Mutating a minibinder against a nucleotidyltransferase domain protein

The target is a polymerase beta nucleotidyltransferase domain-containing protein from Thermoanaerobacterium, possibly just one domain of it.

Its sequence is: MSIVVHFIICSIKFIGEKYNDIDKMVIYGSRSRGDNRKTSDIDIAVYCKDGSHKGAIYCDLDDINTLLKLDIVFIDDNTDKKLLDNINRDGVII

The starting design is a helical minibinder of 87 residues: SDEEDASRFIAAFLEVFRRRGEESLFQRALVLFLSLSIEDLRELLDIVLADPSLFEDLYSRLRDAIRRGDREAFARTARRFIAENPQ

A model of the two together, with the target as the first chain:
Amino acid sequence: MSIVVHFIICSIKFIGEKYNDIDKMVIYGSRSRGDNRKTSDIDIAVYCKDGSHKGAIYCDLDDINTLLKLDIVFIDDNTDKKLLDNINRDGVII
Amino acid sequence: SDEEDASRFIAAFLEVFRRRGEESLFQRALVLFLSLSIEDLRELLDIVLADPSLFEDLYSRLRDAIRRGDREAFARTARRFIAENPQ
Repeated sequence: MSIVVHFIICSIKFIGEKYNDIDKMVIYGSRSRGDNRKTSDIDIAVYCKDGSHKGAIYCDLDDINTLLKLDIVFIDDNTDKKLLDNINRDGVII
Repeated sequence: SDEEDASRFIAAFLEVFRRRGEESLFQRALVLFLSLSIEDLRELLDIVLADPSLFEDLYSRLRDAIRRGDREAFARTARRFIAENPQ
């Protein structure tokens, strides 16, 4: 894992600890499988207890503003089942 | 490894912020480190991991840029720090 990617993951972990509303954050997709390119997006699933702070959480994650793009999704009861299956199969809780 | 080095740097630098009651600024500091070139970031890690006494000096130089969120000042200061501490 490159230094840049590790700094990004640590930034996400720090955001995860900042908000009591966050149950967990999960890295999924190519980076969790290890078949990513160096320039691949970082796919992040955010699980919230009630979602009262989604706006603030999104802004903090978006502010990371790295060379790599963060694709952020908030998981709820309406989340596509195929996406949930991918996260549950490949995801790495951070 | 790069992961171990990054983890040691982040843990040590966070503790500098904690001792000053400034932990809330640390996420901004991480984002500013990410705005540096990968070469500059690697050099910073090498310098301060080789000489941990330099963490306080690095913090002192970067503090104002971190408080302002000033990416250009942060980058200039980081490059100057690297130039003053050749490996």

The site is a largely hydrophobic helix face near the target's N terminus, including Ile3, Val4, His6, Phe7, Ile8, Cys10, Ser11, Phe14 and Ile15, with Asp63, Ile64 and Asn65 alongside. The binder meets it with helices 1, 2 and 3. All structures and binding changes here are computed from modelled interfaces, and none is measured. Each design is built on and compared with the best so far, the incumbent.

Binder Phe33, on helix 2, rests against target Phe7. What does Phe33Leu do? Predicted binding is weaker, and the starting design stays. The variant cannot be placed reliably, so we can only infer that the smaller leucine is a poor substitute for one aromatic ring against another.

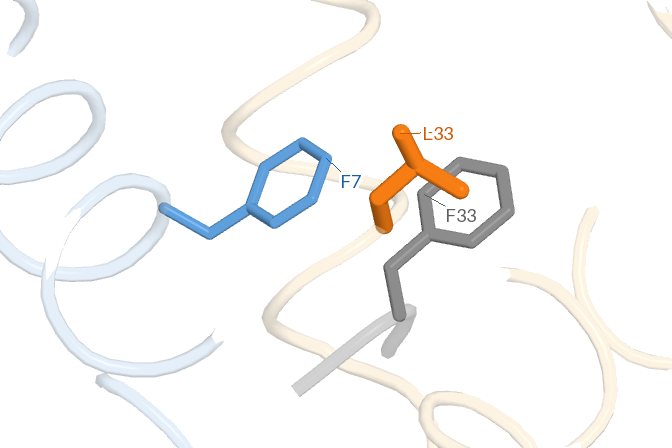
Phe33Leu beside target Phe7, with the old side chain gray, the new one orange and the target blue. These views use one predicted model apiece and draw its polar contacts as dashes; the description keeps to bonds found in a majority of the models.

What about Asp2Leu/Arg71Gln, where Asp2 of helix 1 lies against target Ile3 and Arg71 of helix 5 grazes target Asn65? This pair makes predicted binding much weaker and leaves the docking uncertain. Aspartate often stabilizes the start of a helix, which leucine may fail to do, but either mutation could be responsible.

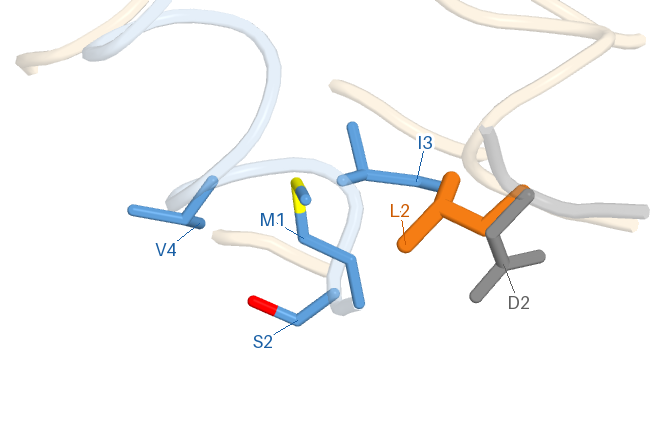
Asp2Leu, overlaid on the earlier pose, with target Met1, Ser2, Ile3 and Val4.

Binder Phe9 on helix 1 and Leu30 on helix 2 both touch target Phe7, and Leu30 also reaches Ser11. How does Phe9Ile/Leu30Tyr fare? Binding is predicted to be far weaker. No dependable arrangement emerges, though removing a ring in one place and adding one in another could distort the pocket around Phe7.

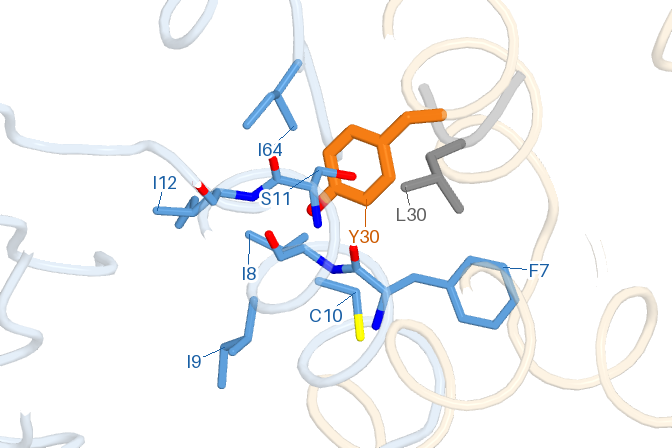
Leu30Tyr, overlaid on the earlier pose, with target Phe7 through Ile12 and Ile64.

Suppose we make Asp2Val/Phe9Asn, changing helix 1 where it meets target Ile3 and Phe7. What follows? Predicted binding is again much weaker, with no trustworthy pose. Polar asparagine is probably a poor partner for Phe7, although the loss of Asp2 clouds the reading.

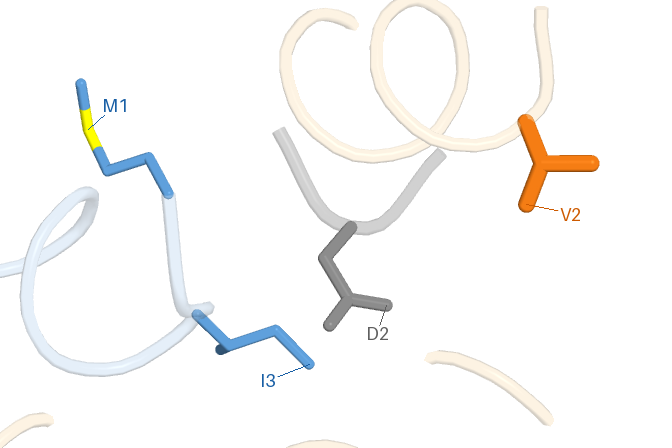
Asp2Val, overlaid on the earlier pose, with target Met1 and Ile3.

Binder Glu3, on helix 1, sits against target His6, while Val31, on helix 2, only brushes target Asp63 and Ile64. What would you expect from Glu3Lys/Val31Asn? Predicted binding is much stronger, and this design becomes the incumbent.

Lys3 still meets His6. Asn31 hydrogen bonds to the backbone of target Asp63 and Asn65, nestles against Ile64 and Asn65, and bonds to Asn65 through its own backbone too. Binder Leu34 trades target Val4 for Asn65. An amide can both donate and accept hydrogen bonds, which suits exposed backbone and makes Asn31 a plausible contributor, but the gain belongs to the pair.

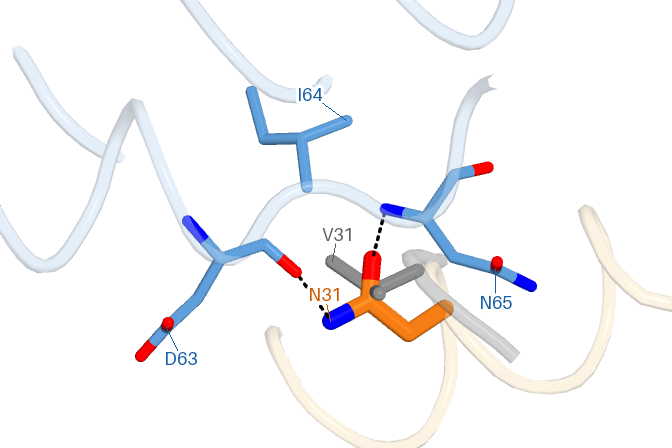
Val31Asn with target Asp63, Ile64 and Asn65.

On binder helix 3, Leu41 contacts target Phe7. How does Leu41Ala compare? It weakens predicted binding. Alanine scarcely reaches the ring, probably leaving a gap in the hydrophobic packing.

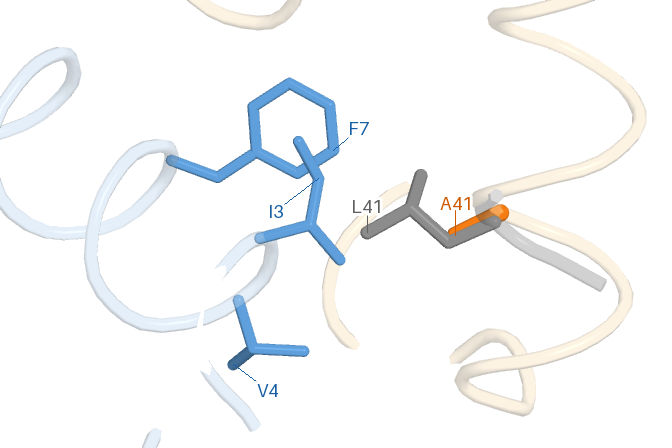
Leu41Ala with target Ile3, Val4 and Phe7.

In the incumbent, Gln27 of helix 2 touches target Ile15, and Arg71 skims target Asn65. What happens with Gln27Asp/Arg71Glu? Predicted binding becomes far weaker, and the binder's placement is unresolved. Both mutations make the binder more negative, so repulsion from target Asp60 and Asp63 is a reasonable guess.

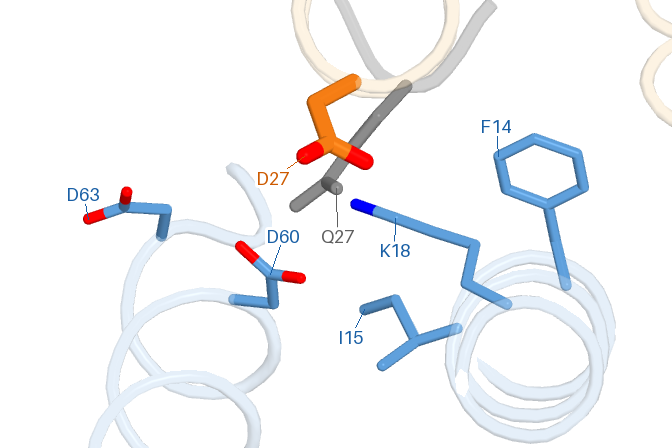
Gln27Asp, overlaid on the earlier pose, with target Phe14, Ile15, Lys18, Asp60 and Asp63.

Binder Asp2 now touches target Ser2 and Ile3 and hydrogen bonds to the Ile3 backbone, while Asn31 bonds to target Asp63 and Asn65. Where does Asp2Glu/Asn31Ser land? Its predicted binding is weaker. Glu2 keeps the packing without the hydrogen bond, and Ser31 retains only the bond from its own backbone to Asn65. Reach may matter at both positions, with glutamate too long and serine too short.

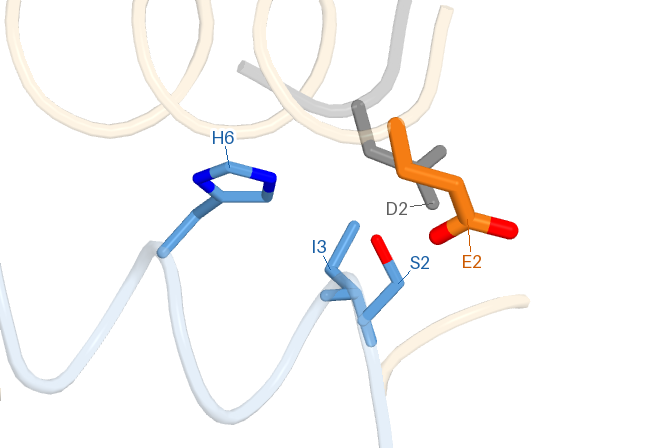
Asp2Glu with target Ser2, Ile3 and His6.

And Lys3His/Ile10Trp, on helix 1, where Lys3 meets target His6 and Ile10 meets target Phe7 and Cys10? The prediction is weaker binding. His3 stays against His6, but Trp10 keeps Cys10 and loses Phe7. Its bulk may fit awkwardly, though the histidine could share the blame.

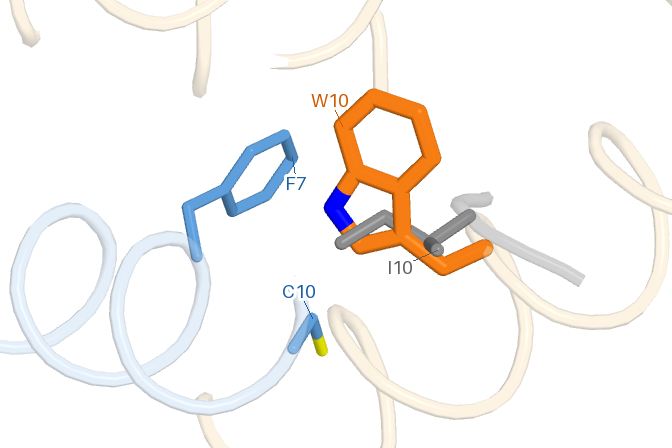
Ile10Trp with target Phe7 and Cys10.

Binder Leu34, on helix 2, lies among target Phe7, Ile8 and Asn65, and Leu45, on helix 3, covers target Ile3 and Phe7. What comes of Leu34Gln/Leu45Tyr? Predicted binding is much weaker, and the new contacts cannot be read with confidence. Both substitutes bring polar groups to a greasy surface, where burying them is probably costly.

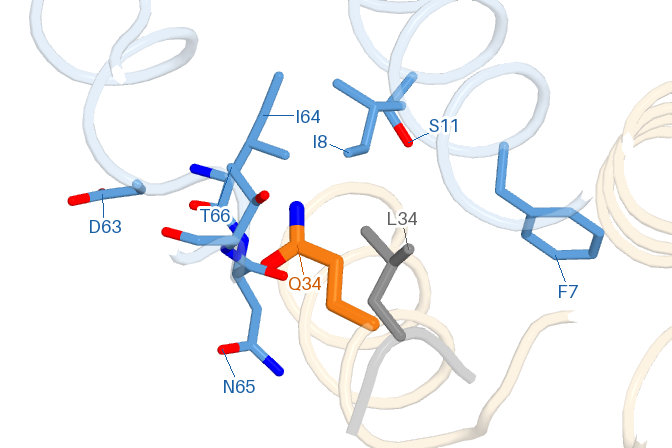
Leu34Gln, overlaid on the earlier pose, with target Phe7, Ile8, Ser11 and Asp63 through Thr66.

Binder Ile10 and Leu41 both border target Phe7, with Ile10 also on Cys10. Does Ile10Phe/Leu41Ile shift anything? Predicted binding is about the same, so the incumbent stays. Phe10 touches target Cys10, Ser11 and Phe14, and Ile41 keeps Phe7. Meanwhile binder Asp2, Gln27 and Ile38 lose touch with target Ser2, Ile15 and Val4, respectively, so gains and losses may cancel.

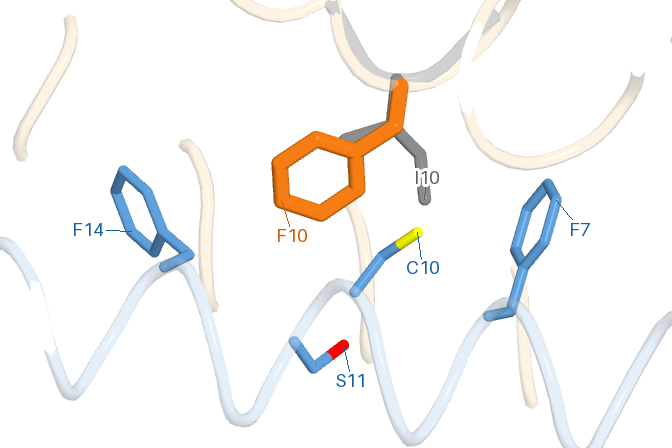
Ile10Phe with target Phe7, Cys10, Ser11 and Phe14.

Leu14 of binder helix 1 leans on the target's Phe14, and binder Leu34 on target Phe7, Ile8 and Asn65. What is your guess for Leu14Phe/Leu34Lys? Far weaker binding is predicted, without a reliable model of the complex. Burying lysine's charge could explain it, in keeping with the glutamine design, but neither tests position 34 alone.

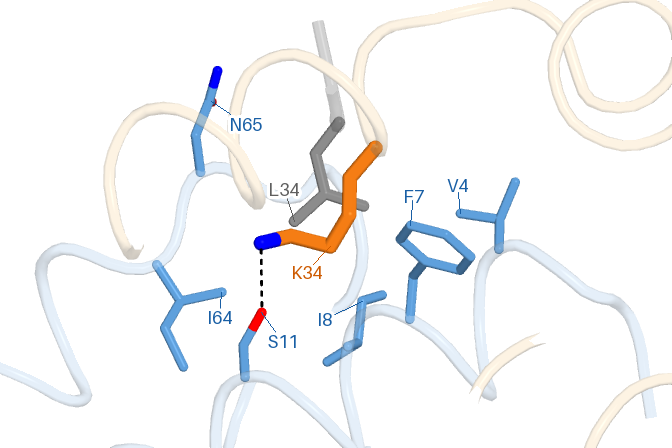
Leu34Lys with target Val4, Phe7, Ile8, Ser11, Ile64 and Asn65.

How about Asp2Pro/Ala83Arg? Binder Asp2 touches target Ser2 and bonds to the Ile3 backbone, whereas Ala83, on helix 5, has no consistent target contact. Predicted binding turns out much weaker, and the pose is in doubt. Proline cannot supply aspartate's side-chain hydrogen bond, though Arg83 might also disturb the binder's own fold.

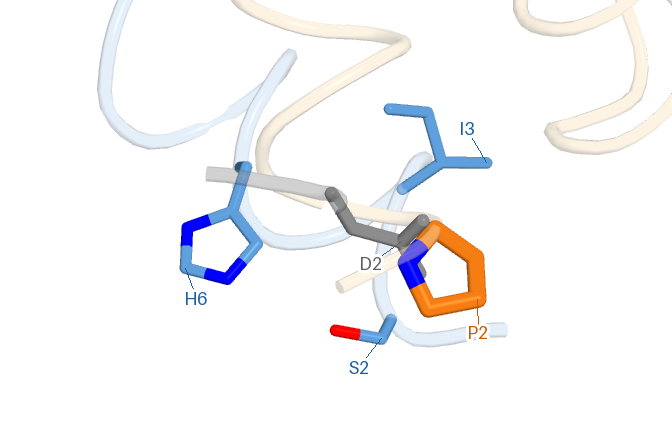
Asp2Pro, overlaid on the earlier pose, with target Ser2, Ile3 and His6.

What does Lys3Arg do alone, at the binder position facing target His6? It leaves predicted binding essentially unchanged, and Lys3 is kept. Arginine also lies against His6, suggesting that either long, positive side chain serves.

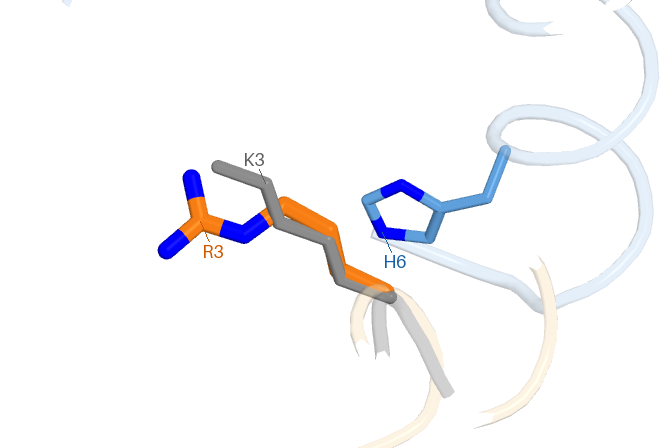
Lys3Arg with target His6.

Binder Leu30 sits against target Phe7 and Ser11. What is the effect of Leu30Met? Predicted binding is stronger, giving a new incumbent. Met30 touches the same residues, while binder Gln27 leaves target Ile15 and hydrogen bonds to Ser11. The flexible, unbranched methionine may settle more comfortably against the target helix.

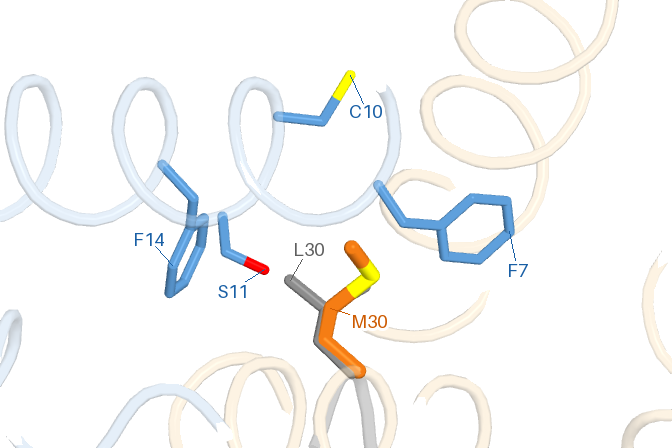
Leu30Met with target Phe7, Cys10, Ser11 and Phe14.

Binder Ile10 contacts target Phe7 and Cys10, and Leu45 contacts target Ile3 and Phe7. Which way does Ile10Ala/Leu45Val go? It strengthens predicted binding, and both mutations join the incumbent. Ala10 touches only Cys10, while Val45 keeps Ile3 and Phe7. The contacts do not explain the gain. Smaller side chains might let the helices seat more closely, but neither mutation is tested alone.

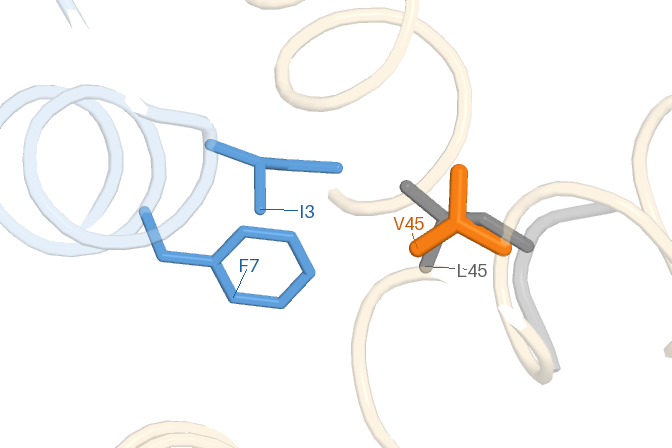
Leu45Val with target Ile3 and Phe7.

Return to binder Leu41, still against target Phe7. What does Leu41Gln bring? Predicted binding is weaker. Glutamine makes only glancing contact with target Ile3, Val4 and Phe7, and binder Leu34 loses Phe7 as well. Taken with alanine and isoleucine, this suggests that the position needs both bulk and hydrophobicity.

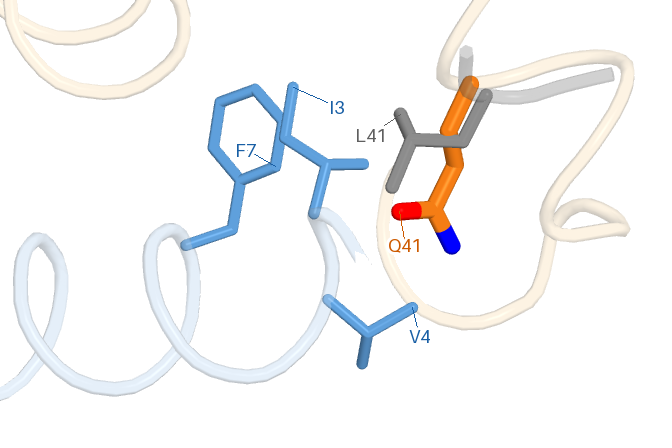
Leu41Gln with target Ile3, Val4 and Phe7.

Binder Lys3 rests on target His6, and Arg42, on helix 3, rests on target Ile3. How does Lys3Tyr/Arg42Trp turn out? Binding is predicted to be weaker. Each ring keeps its predecessor's partner, and binder Leu34 regains target Val4, but binder Asp2 loses its packing against Ile3. The rings may nudge the start of helix 1 out of place.

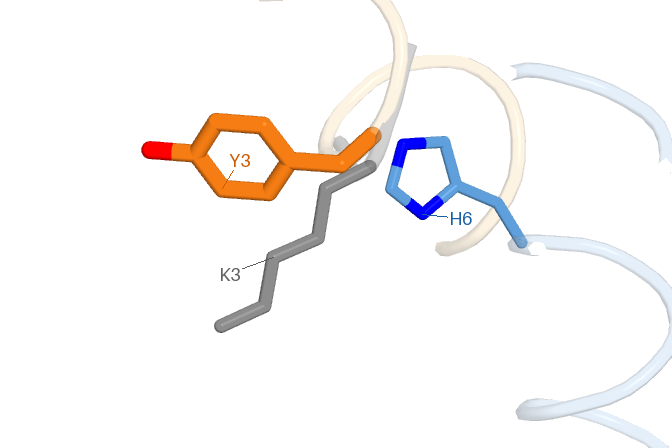
Lys3Tyr with target His6.

The best design overall therefore carries Glu3Lys/Ile10Ala/Leu30Met/Val31Asn/Leu45Val. Its interface is modelled with confidence, and its predicted binding is much stronger than that of the start.

Its sequence is: SDKEDASRFAAAFLEVFRRRGEESLFQRAMNLFLSLSIEDLRELVDIVLADPSLFEDLYSRLRDAIRRGDREAFARTARRFIAENPQ

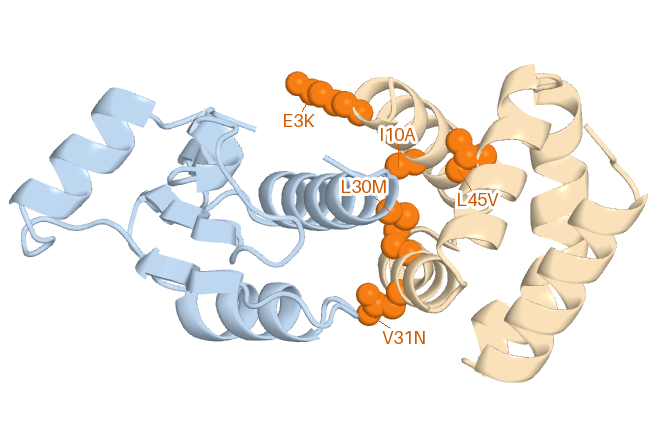
The final complex, with the target pale blue, the binder pale orange and the side chains that differ from the start as orange spheres.

So what does this target want? The predictions favor a hydrophobic pocket around target Phe7, formed by binder Ala6, Phe9, Met30, Phe33, Leu34, Leu41 and Val45. Single mutations support phenylalanine over leucine at 33, methionine over leucine at 30, and leucine over alanine or glutamine at 41. Alanine at 10 and valine at 45 are favored as a pair. On the flanks, binder Leu14, Glu23 and Phe26 cover target Phe14, while Ile38 and Arg42 meet target Val4 and Ile3.

At the edges, the predictions favor short polar side chains that bond to the target's backbone, aspartate at binder position 2 and asparagine at 31, with lysine or arginine at 3 beside target His6. They disfavor polar or charged groups in the Phe7 pocket. On the less certain evidence of paired mutations, they also argue against replacing Asp2, adding acidic residues at 27 and 71, or putting large aromatic rings at 3 and 42.